# Side-chain swaps in a minibinder against sulfite reductase

The target was the bacterial sulfite reductase [NADPH] flavoprotein alpha-component.

Target sequence: MEKVNLVFGTVYGSAQFVAETLASKIAELDFETNLIQSSDLTGFVPKEDELLIIVTSTTGQGDLPDDIAPWFAEMKSAAPYLPGLRYSIIGLGDSSYETFCGAAKQFDELFAELGAKPLTARLDIDACETMEPETDAVQWIPTWHSAAQSLNQ

Starting binder: NKIFTEEERRIAYSARRARKRFREYLLYLKKEGEIDYEEVKKYKKEFIRFAKENISPEAYELFLKIHQPY

The predicted pose of the binder on its target:
């Protein structure tokens, strides 16, 4: 059973709800899902043989939410080399602002710097296009699942 | 740990109230079955520009943290 770690950063709860929805749906596809709570992020280093999904909103001027920002800083400072890690990022943002999904972009850049490779293209969900970001995330799952199955071939 | 003036606090609380009312407006539009997302985006951009032009840069940064939907 393949393992998937899900990490989230949220201001008002939306990214947490999206991550919870993904964890539930991906578990139905026979993955072992680990939804990591914000209080458990300290010291977490992704294992290269486990998949990673990062779900984050954006605040301020492209800023990370306070609940995930310390973990970003830990990863950037420790700079582990993760060439075997495959990851996906889901950004929640609002294209009315100049810095649409800036937190998700920062994570994408960080993990590339750590040597990791995306499993899928980043998904940026726009509050100007939907009131239900969890629906967009669920519709994305087949793309993610197909990519994950390709790793086993 | 930023200490705001009374004016900055008043503006920041106004932004929080505006965010809440904007969510209520979107829920009203959805209940009526009429969400024109291009008009929503246009309205948001006008409100954000108005805030930027009419409050201090420090209060505007707090506005940006409070007003966003996620």
């Amino acid at each position: 059973m393949e393992k998937v770690n899900l990490v989230f950063g949220t201001v008002y709860g939306s990214a947490q709800f999206v991550a919870e929805t993904l964890a539930s749906k991906i578990a139905e596809l026979d993955f072992e899902t680990n939804l990591i709570q914000s209080s458990d992020l300290t010291g977490f280093v992704p294992k290269e043989d486990e998949l990673l999904i990062i779900v984050t909103s954006t605040t301020g001027q492209g800023d990370l939410p306070d609940d995930i920002a310390p973990w970003f800083a830990e990863m950037k400072s420790a700079a582990p080399y993760l060439p075997g890690l495959r990851y996906s990022i889901i950004g929640l943002g609002d294209s009315s602002y100049e810095t649409f999904c800036g937190a998700a972009k920062q994570f994408d850049e960080l993990f590339a710097e750590l040597g990791a490779k995306p499993l899928t293209a980043r998904l940026d969900i726009d509050a100007c296009e939907t009131m239900e970001p969890e629906t967009d995330a669920v519709q994305w799952i087949p793309t993610w699942h197909s990519a994950a199955q390709s790793l086993n071939q | 740990n930023k200490i705001f003036t009374e004016e900055e606090r008043r503006i920041a609380y106004s932004a929080r109230r505006a965010r809440k009312r904007f969510r209520e407006y979107l829920l009203y539009l959805k209940k009526e079955g009429e969400i024109d997302y291009e008009e929503v985006k246009k309205y948001k951009k006008e409100f954000i520009r108005f805030a930027k032009e009419n409050i201090s840069p420090e209060a505007y940064e707090l506005f940006l943290k409070i007003h966003q939907p996620y």

All structures and binding changes were computed predictions, and none was checked by experiment.

## Mutant 1: K20W/H67S/Q68H

In the starting binder, the first reference, Lys20 made no steady contact and His67 hydrogen-bonded to target Tyr97. Gln68 lay against target Thr59 and Tyr97 and bonded to the Gly60 backbone. Predicted binding was weaker. The mutant had no reliable pose, so contacts could not explain the loss.

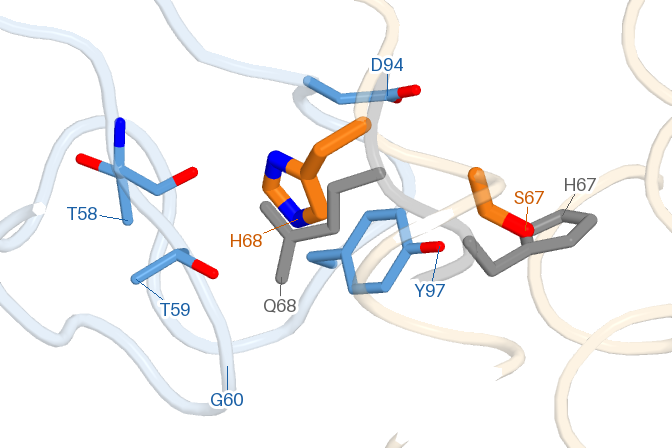
Q68H and H67S near target Thr59, Gly60 and Tyr97, with old side chains gray, new ones orange and target residues blue. Each close-up shows one of several predicted models, with close polar atoms joined by dashes; the text counts only contacts that most of the models share.

## Mutant 2: L27Y/L64G/K65E

Binder Leu27 touched target Met131, Leu64 rested on target Gly60, Gln61 and Tyr97, and the Lys65 backbone bonded to target Thr59. The predicted effect was negative. No dependable pose emerged, but glycine may have removed packing and loosened helix 3.

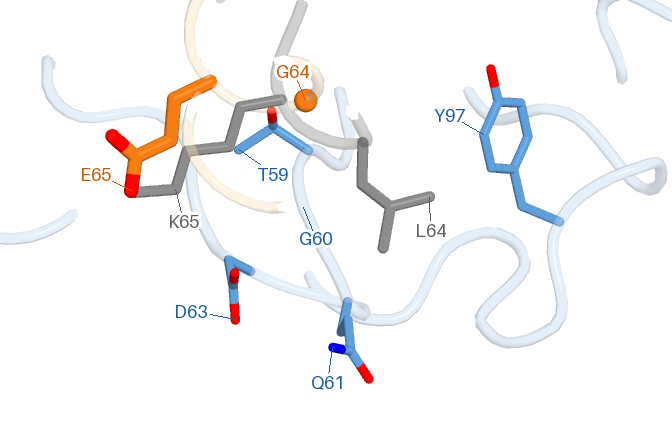
K65E and L64G overlaid on the reference pose, near target Thr59, Gln61 and Tyr97.

## Mutant 3: R19K/K41R/N54K

Binder Arg19 leaned on target Tyr12, while Asn54 had no steady partner. Lys41 hydrogen-bonded to target Ser95 and touched Ser96 and Cys128. The swaps were predicted to be deleterious. An uncertain pose left the cause unclear, and the starting design remained the reference.

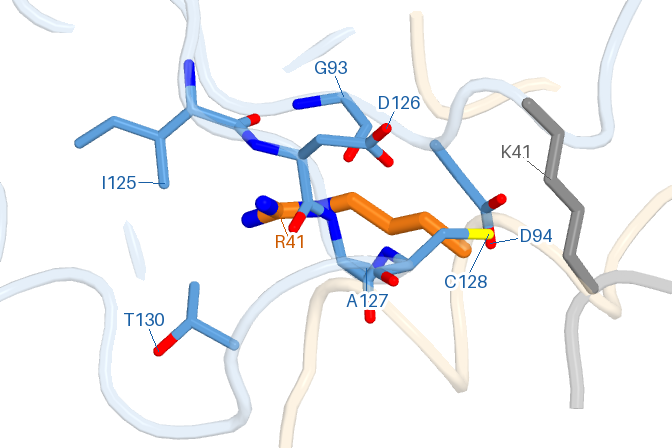
K41R overlaid on the reference pose, near target Asp94, Asp126 and Cys128.

## Mutant 4: K20W/K41R/H67S

This mutant recombined earlier swaps at binder Lys20, which lacked a steady contact, Lys41, bonded to target Ser95, and His67, bonded to target Tyr97. Predicted binding was much stronger, and it became the reference.

Arg41 kept the Ser95 bond and added salt bridges to target Asp126 and Glu129. Ser67 held Tyr97 through both backbone and side chain, while Trp20 found no steady partner. Elsewhere, binder Lys52 paired with target Glu98, and the Tyr70 backbone bonded to target Thr10. Arginine's broad charged group plausibly suited the acidic patch, but each swap had also appeared in a losing mutant, so the credit belonged to the combination.

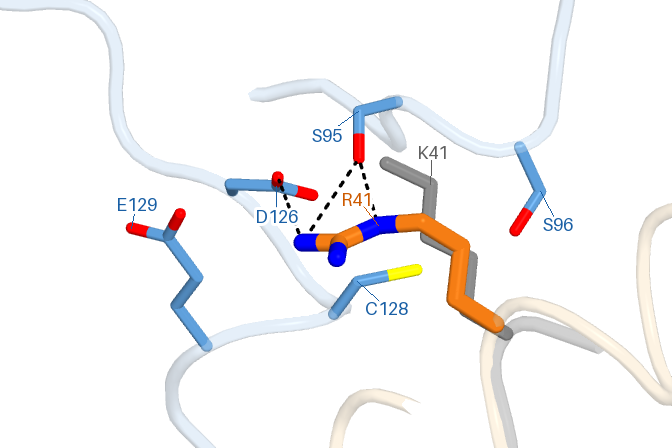
K41R beside target Ser95, Asp126, Cys128 and Glu129.

## Mutant 5: R19E/K52F/I66V

Binder Arg19 and the Ile66 backbone both met target Tyr12, and Lys52 formed a salt bridge with target Glu98. The predicted effect was strongly negative. Although the pose was unresolved, losing positive charges and adding a negative one probably suited this acidic surface poorly.

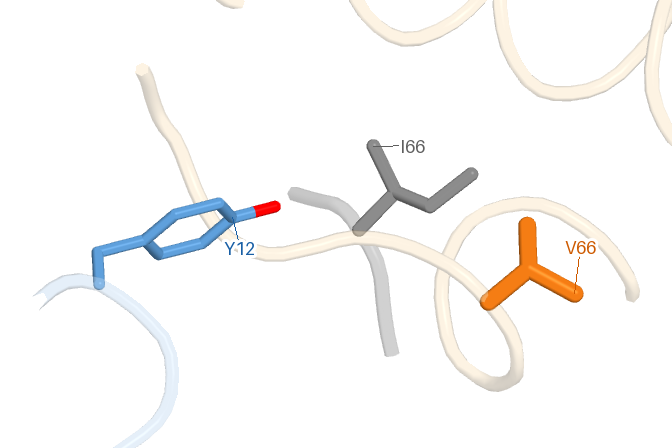
I66V overlaid on the reference pose, beside target Tyr12.

## Mutant 6: I35Y/K45R/K52I

Binder loop residue Ile35 grazed target Met131, Lys45 rested on target Ser96, and Lys52 paired with target Glu98. Predicted binding was far weaker, with no trustworthy pose. Removing the Lys52 salt bridge was again a possible cause, though never tested alone.

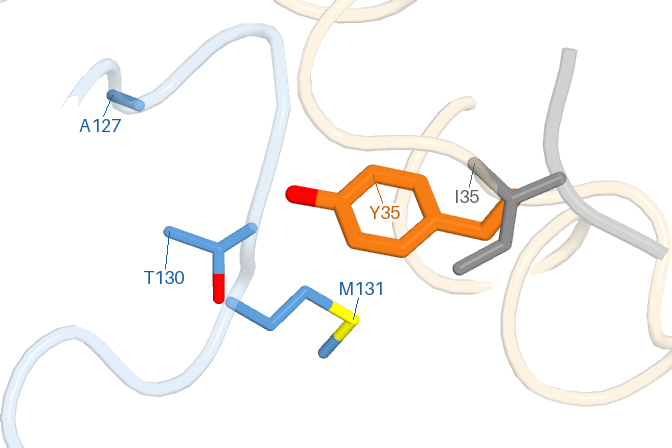
I35Y overlaid on the reference pose, near target Ala127, Thr130 and Met131.

## Mutant 7: R23F/L27F/K44N

On binder helix 1, Arg23 brushed target Met131 and Leu27 sat against it. Lys44 paired with target Asp94 and touched Ser96. The mutant was predicted to be deleterious.

Phe23 lay on target Ala127 and Cys128, Phe27 spanned target Cys128 to Met131, and Asn44 touched Cys128. Binder Arg16 bonded to target Tyr12, while Arg19 moved to target Asp94 and Ser96. The aromatic packing apparently could not offset the lost Lys44 salt bridge and reduced packing by binder Leu26 and Tyr37.

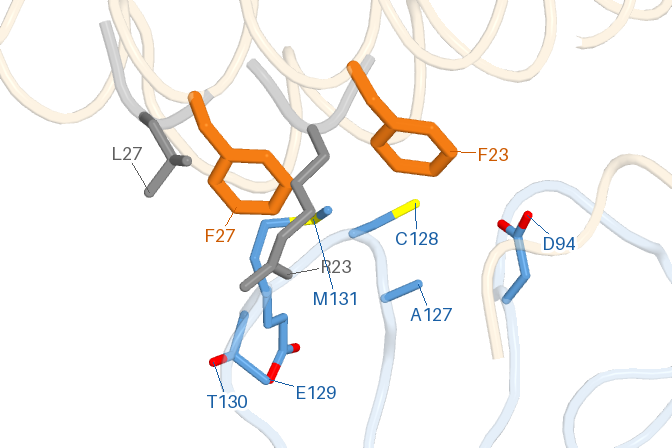
L27F and R23F along target Ala127 to Met131, with the old binder overlaid on the new pose.

## Mutant 8: R19Q/K30Y/I48F

Binder Arg19 touched target Tyr12, Lys30 met target Met131 and paired with Glu132, and Ile48 nestled against target Ser96 and Tyr97. The predicted effect was large and negative. No reliable pose was found; lost positive charge or crowding by Phe48 could have contributed.

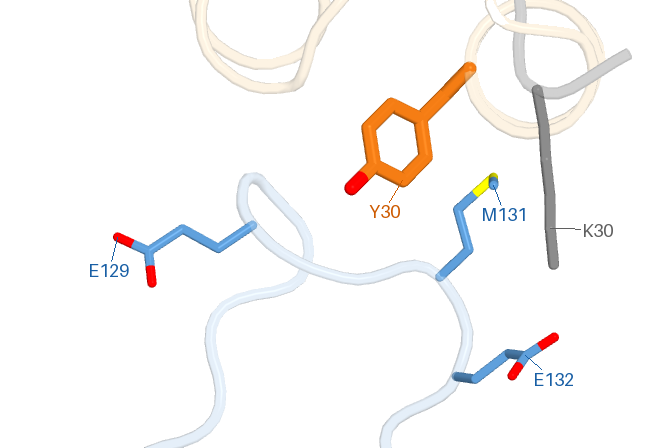
K30Y near target Glu129, Met131 and Glu132.

## Mutant 9: Y37E/K52L/I66M

Binder Tyr37 covered target Cys128, Glu129 and Thr130, Lys52 paired with target Glu98, and the Ile66 backbone bonded to target Tyr12. Predicted binding became much weaker. The pose was uncertain, but a glutamate facing Glu129 was likely repelled, and leucine could not keep the Glu98 salt bridge.

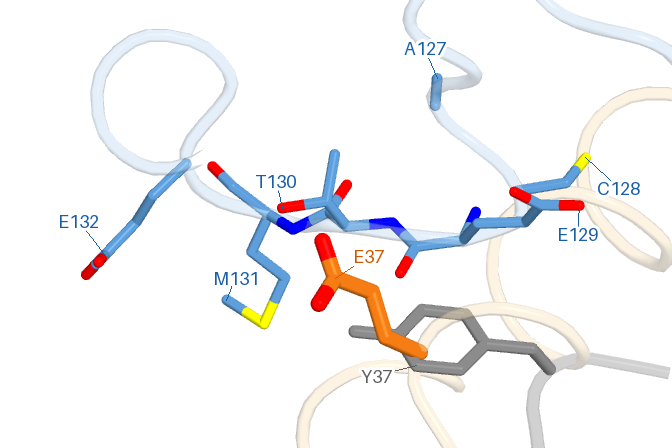
Y37E overlaid on the reference pose, near target Cys128, Glu129 and Thr130.

## Mutant 10: R23N/R49A/Q68H

Binder Arg23 only skimmed target Met131, and Arg49 had no steady contact. Gln68 touched target Thr59 and Tyr97 and bonded to the Gly60 backbone. The swaps were predicted to be highly beneficial and were carried forward in the new reference.

His68 hydrogen-bonded to the backbones of target Thr58 and Gly60 and fitted against Thr59 and Tyr97. Neither Asn23 nor Ala49 made steady contact. Binder Arg16 bonded to target Tyr12, and Arg19 switched to target Asp94 and Ser96, although both shifts had also accompanied the loss in mutant 7.

Histidine's rigid polar ring may have matched the target loop better than flexible glutamine. Yet this design contained every swap from mutant 1, suggesting that their value depended on the residues around them.

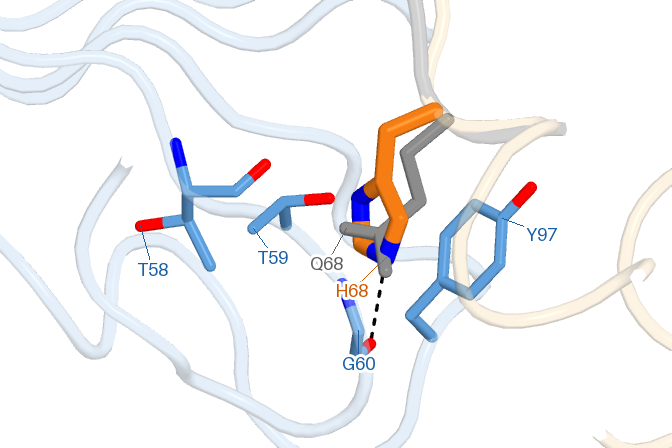
Q68H among target Thr58, Thr59, Gly60 and Tyr97.

## Mutant 11: R19L/L27M/K44H

Binder Arg19 and Lys44 now both formed salt bridges with target Asp94, while Leu27 lay along target Glu129 to Met131. The predicted effect was sharply negative. No firm pose resulted, perhaps because neither leucine nor a mostly neutral histidine could balance the charge of Asp94.

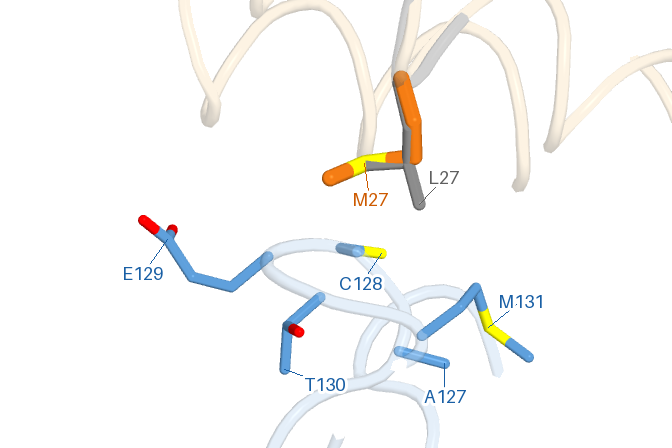
L27M overlaid on the reference pose, near target Glu129, Thr130 and Met131.

## Mutant 12: K30L/K44N/Y70L

Binder Lys30 and Lys44 paired with target Glu129 and Asp94, respectively. The binder's terminal Tyr70 sat among target Ser14, Leu92, Gly93, Ala127, Met131 and Pro133. Much weaker binding was predicted, without a dependable pose. The swaps removed both lysine charges, and leucine probably filled the tyrosine's pocket less well.

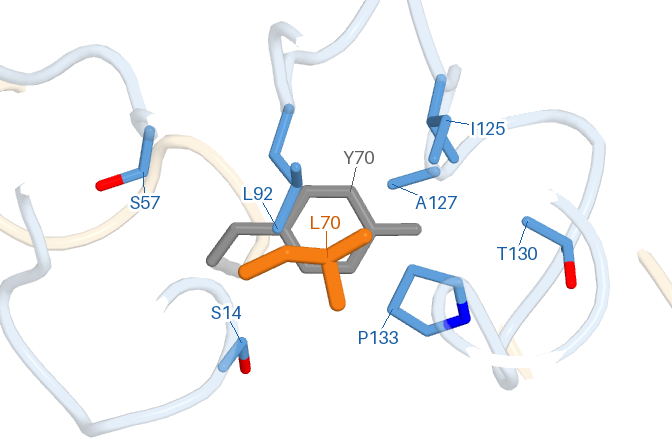
Y70L among target Ser14, Leu92, Ala127 and Pro133.

## Mutant 13: Y37R/K45H/L64H

Binder Tyr37 hydrogen-bonded to target Ser95 and Asp126 and covered Cys128 and Glu129. Lys45 touched target Ser96, and Leu64 lay on target Gln61 and Tyr97. This set was predicted to be strongly deleterious.

Arg37 formed salt bridges with target Asp126 and Glu129, His45 bonded to the Ser96 backbone, and His64 bonded to Gln61 and Tyr97. However, binder Arg41 lost its Ser95 bond, Trp20 moved from target Tyr12 to Met131, and Tyr70 lost Met131. New polar contacts must repay the cost of shedding water, and these may not have made up for the displaced packing.

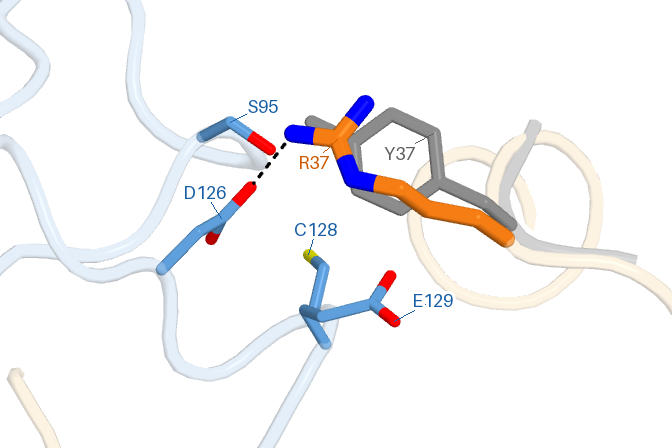
Y37R beside target Ser95, Asp126, Cys128 and Glu129.

## Mutant 14: K30L/H68Y/Y70L

Binder Lys30 paired with target Glu129, His68 held the target's Thr58 to Gly60 loop, and Tyr70 occupied the pocket by target Leu92. Predicted binding was far weaker and the pose unresolved. Tyrosine may have been too bulky at position 68, but the other swaps, shared with mutant 12, could equally have been responsible.

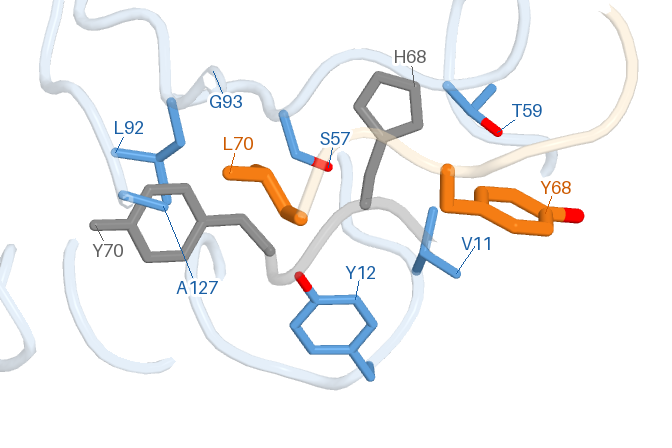
Y70L and H68Y near target Tyr12, Thr59, Leu92 and Ala127.

## Mutant 15: R19N/L27E/I66K

Binder Arg19 engaged target Asp94 and Ser96, Leu27 rested on target Glu129 to Met131, and the Ile66 backbone bonded to target Tyr12. A large negative effect was predicted. With no reliable pose, the lost salt bridge and a new acid beside Glu129 were only plausible explanations.

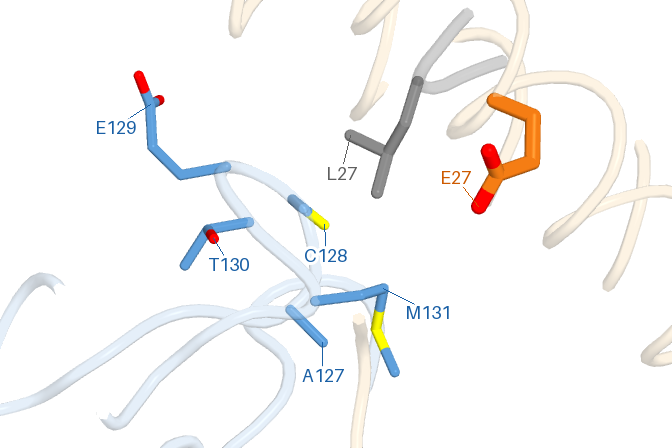
L27E overlaid on the reference pose, near target Glu129, Thr130 and Met131.

## Mutant 16: R16Y/K44H/L64K

Binder Arg16 hydrogen-bonded to target Tyr12, Lys44 met target Asp94 and Cys128, and Leu64 touched target Gln61 and Tyr97. The combination was predicted to be highly deleterious. Its placement was uncertain, but every mutant replacing Lys44 or Leu64 had lost ground, suggesting that their charge and packing mattered.

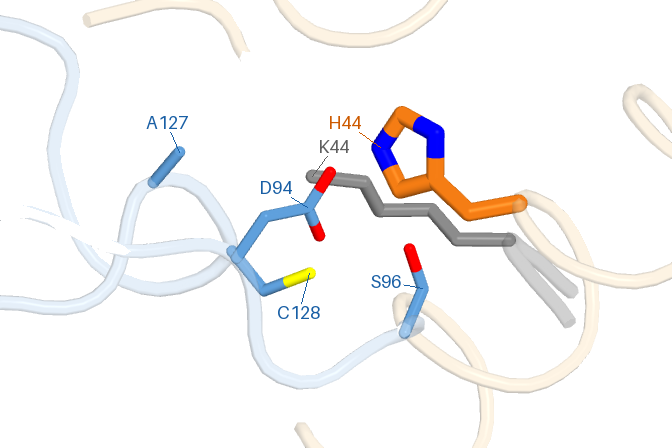
K44H near target Asp94, Ser96 and Cys128.

## Mutant 17: W20E/K65M/P69W

In the reference, binder Trp20 lay against target Tyr12, the Lys65 backbone bonded to target Thr59, and Pro69 touched target Asp94, Ala127 and Met131. Predicted binding was much weaker. No convincing pose emerged; replacing compact, rigid proline with tryptophan may have dislodged the binder's tail.

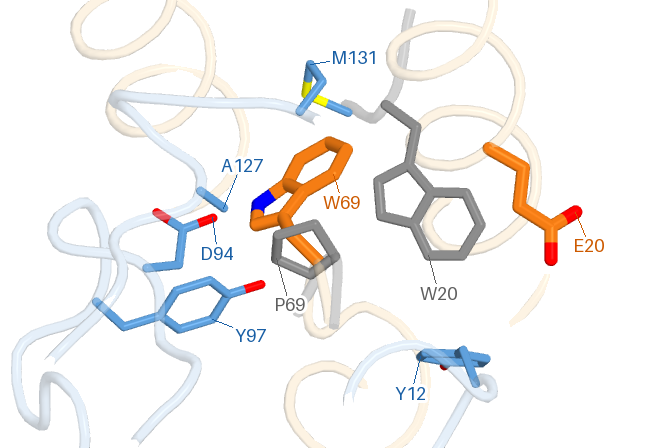
P69W and W20E near target Tyr12, Asp94, Ala127 and Met131.

## The final design: K20W/R23N/K41R/R49A/H67S/Q68H

Mutant 10 was the best overall, with a confidently modelled interface and much stronger predicted binding than the start.

Final binder: NKIFTEEERRIAYSARRARWRFNEYLLYLKKEGEIDYEEVRKYKKEFIAFAKENISPEAYELFLKISHPY

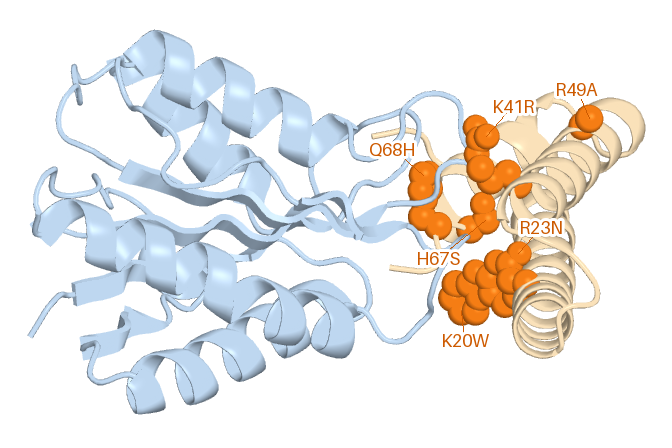
The final complex, with the target pale blue, the binder pale orange and side chains that differ from the start as orange spheres.

## What the predictions favored

The predictions favored a close-fitting binder tail: small, polar Ser67 at target Tyr97, His68 bonding to the target's Thr58 to Gly60 backbone, compact Pro69, and aromatic Tyr70 in the pocket by target Leu92 and Pro133.

Along the helices, they favored positive side chains facing the acidic surface, with Arg19 and Lys44 at target Asp94, Lys30 at target Glu129, and Arg41 by target Ser95. Uncharged side chains supplied packing: Leu27 and Tyr37 along target Cys128 to Met131, Ile48 and Leu64 on target Tyr97, and Trp20 on target Tyr12.

Because swaps always came in groups, these preferences remained inferences. The predictions argued against stripping away salt bridges, placing acids near target Glu129, replacing Pro69 or Tyr70, and trading the packing residues for charged ones, even when new polar contacts formed.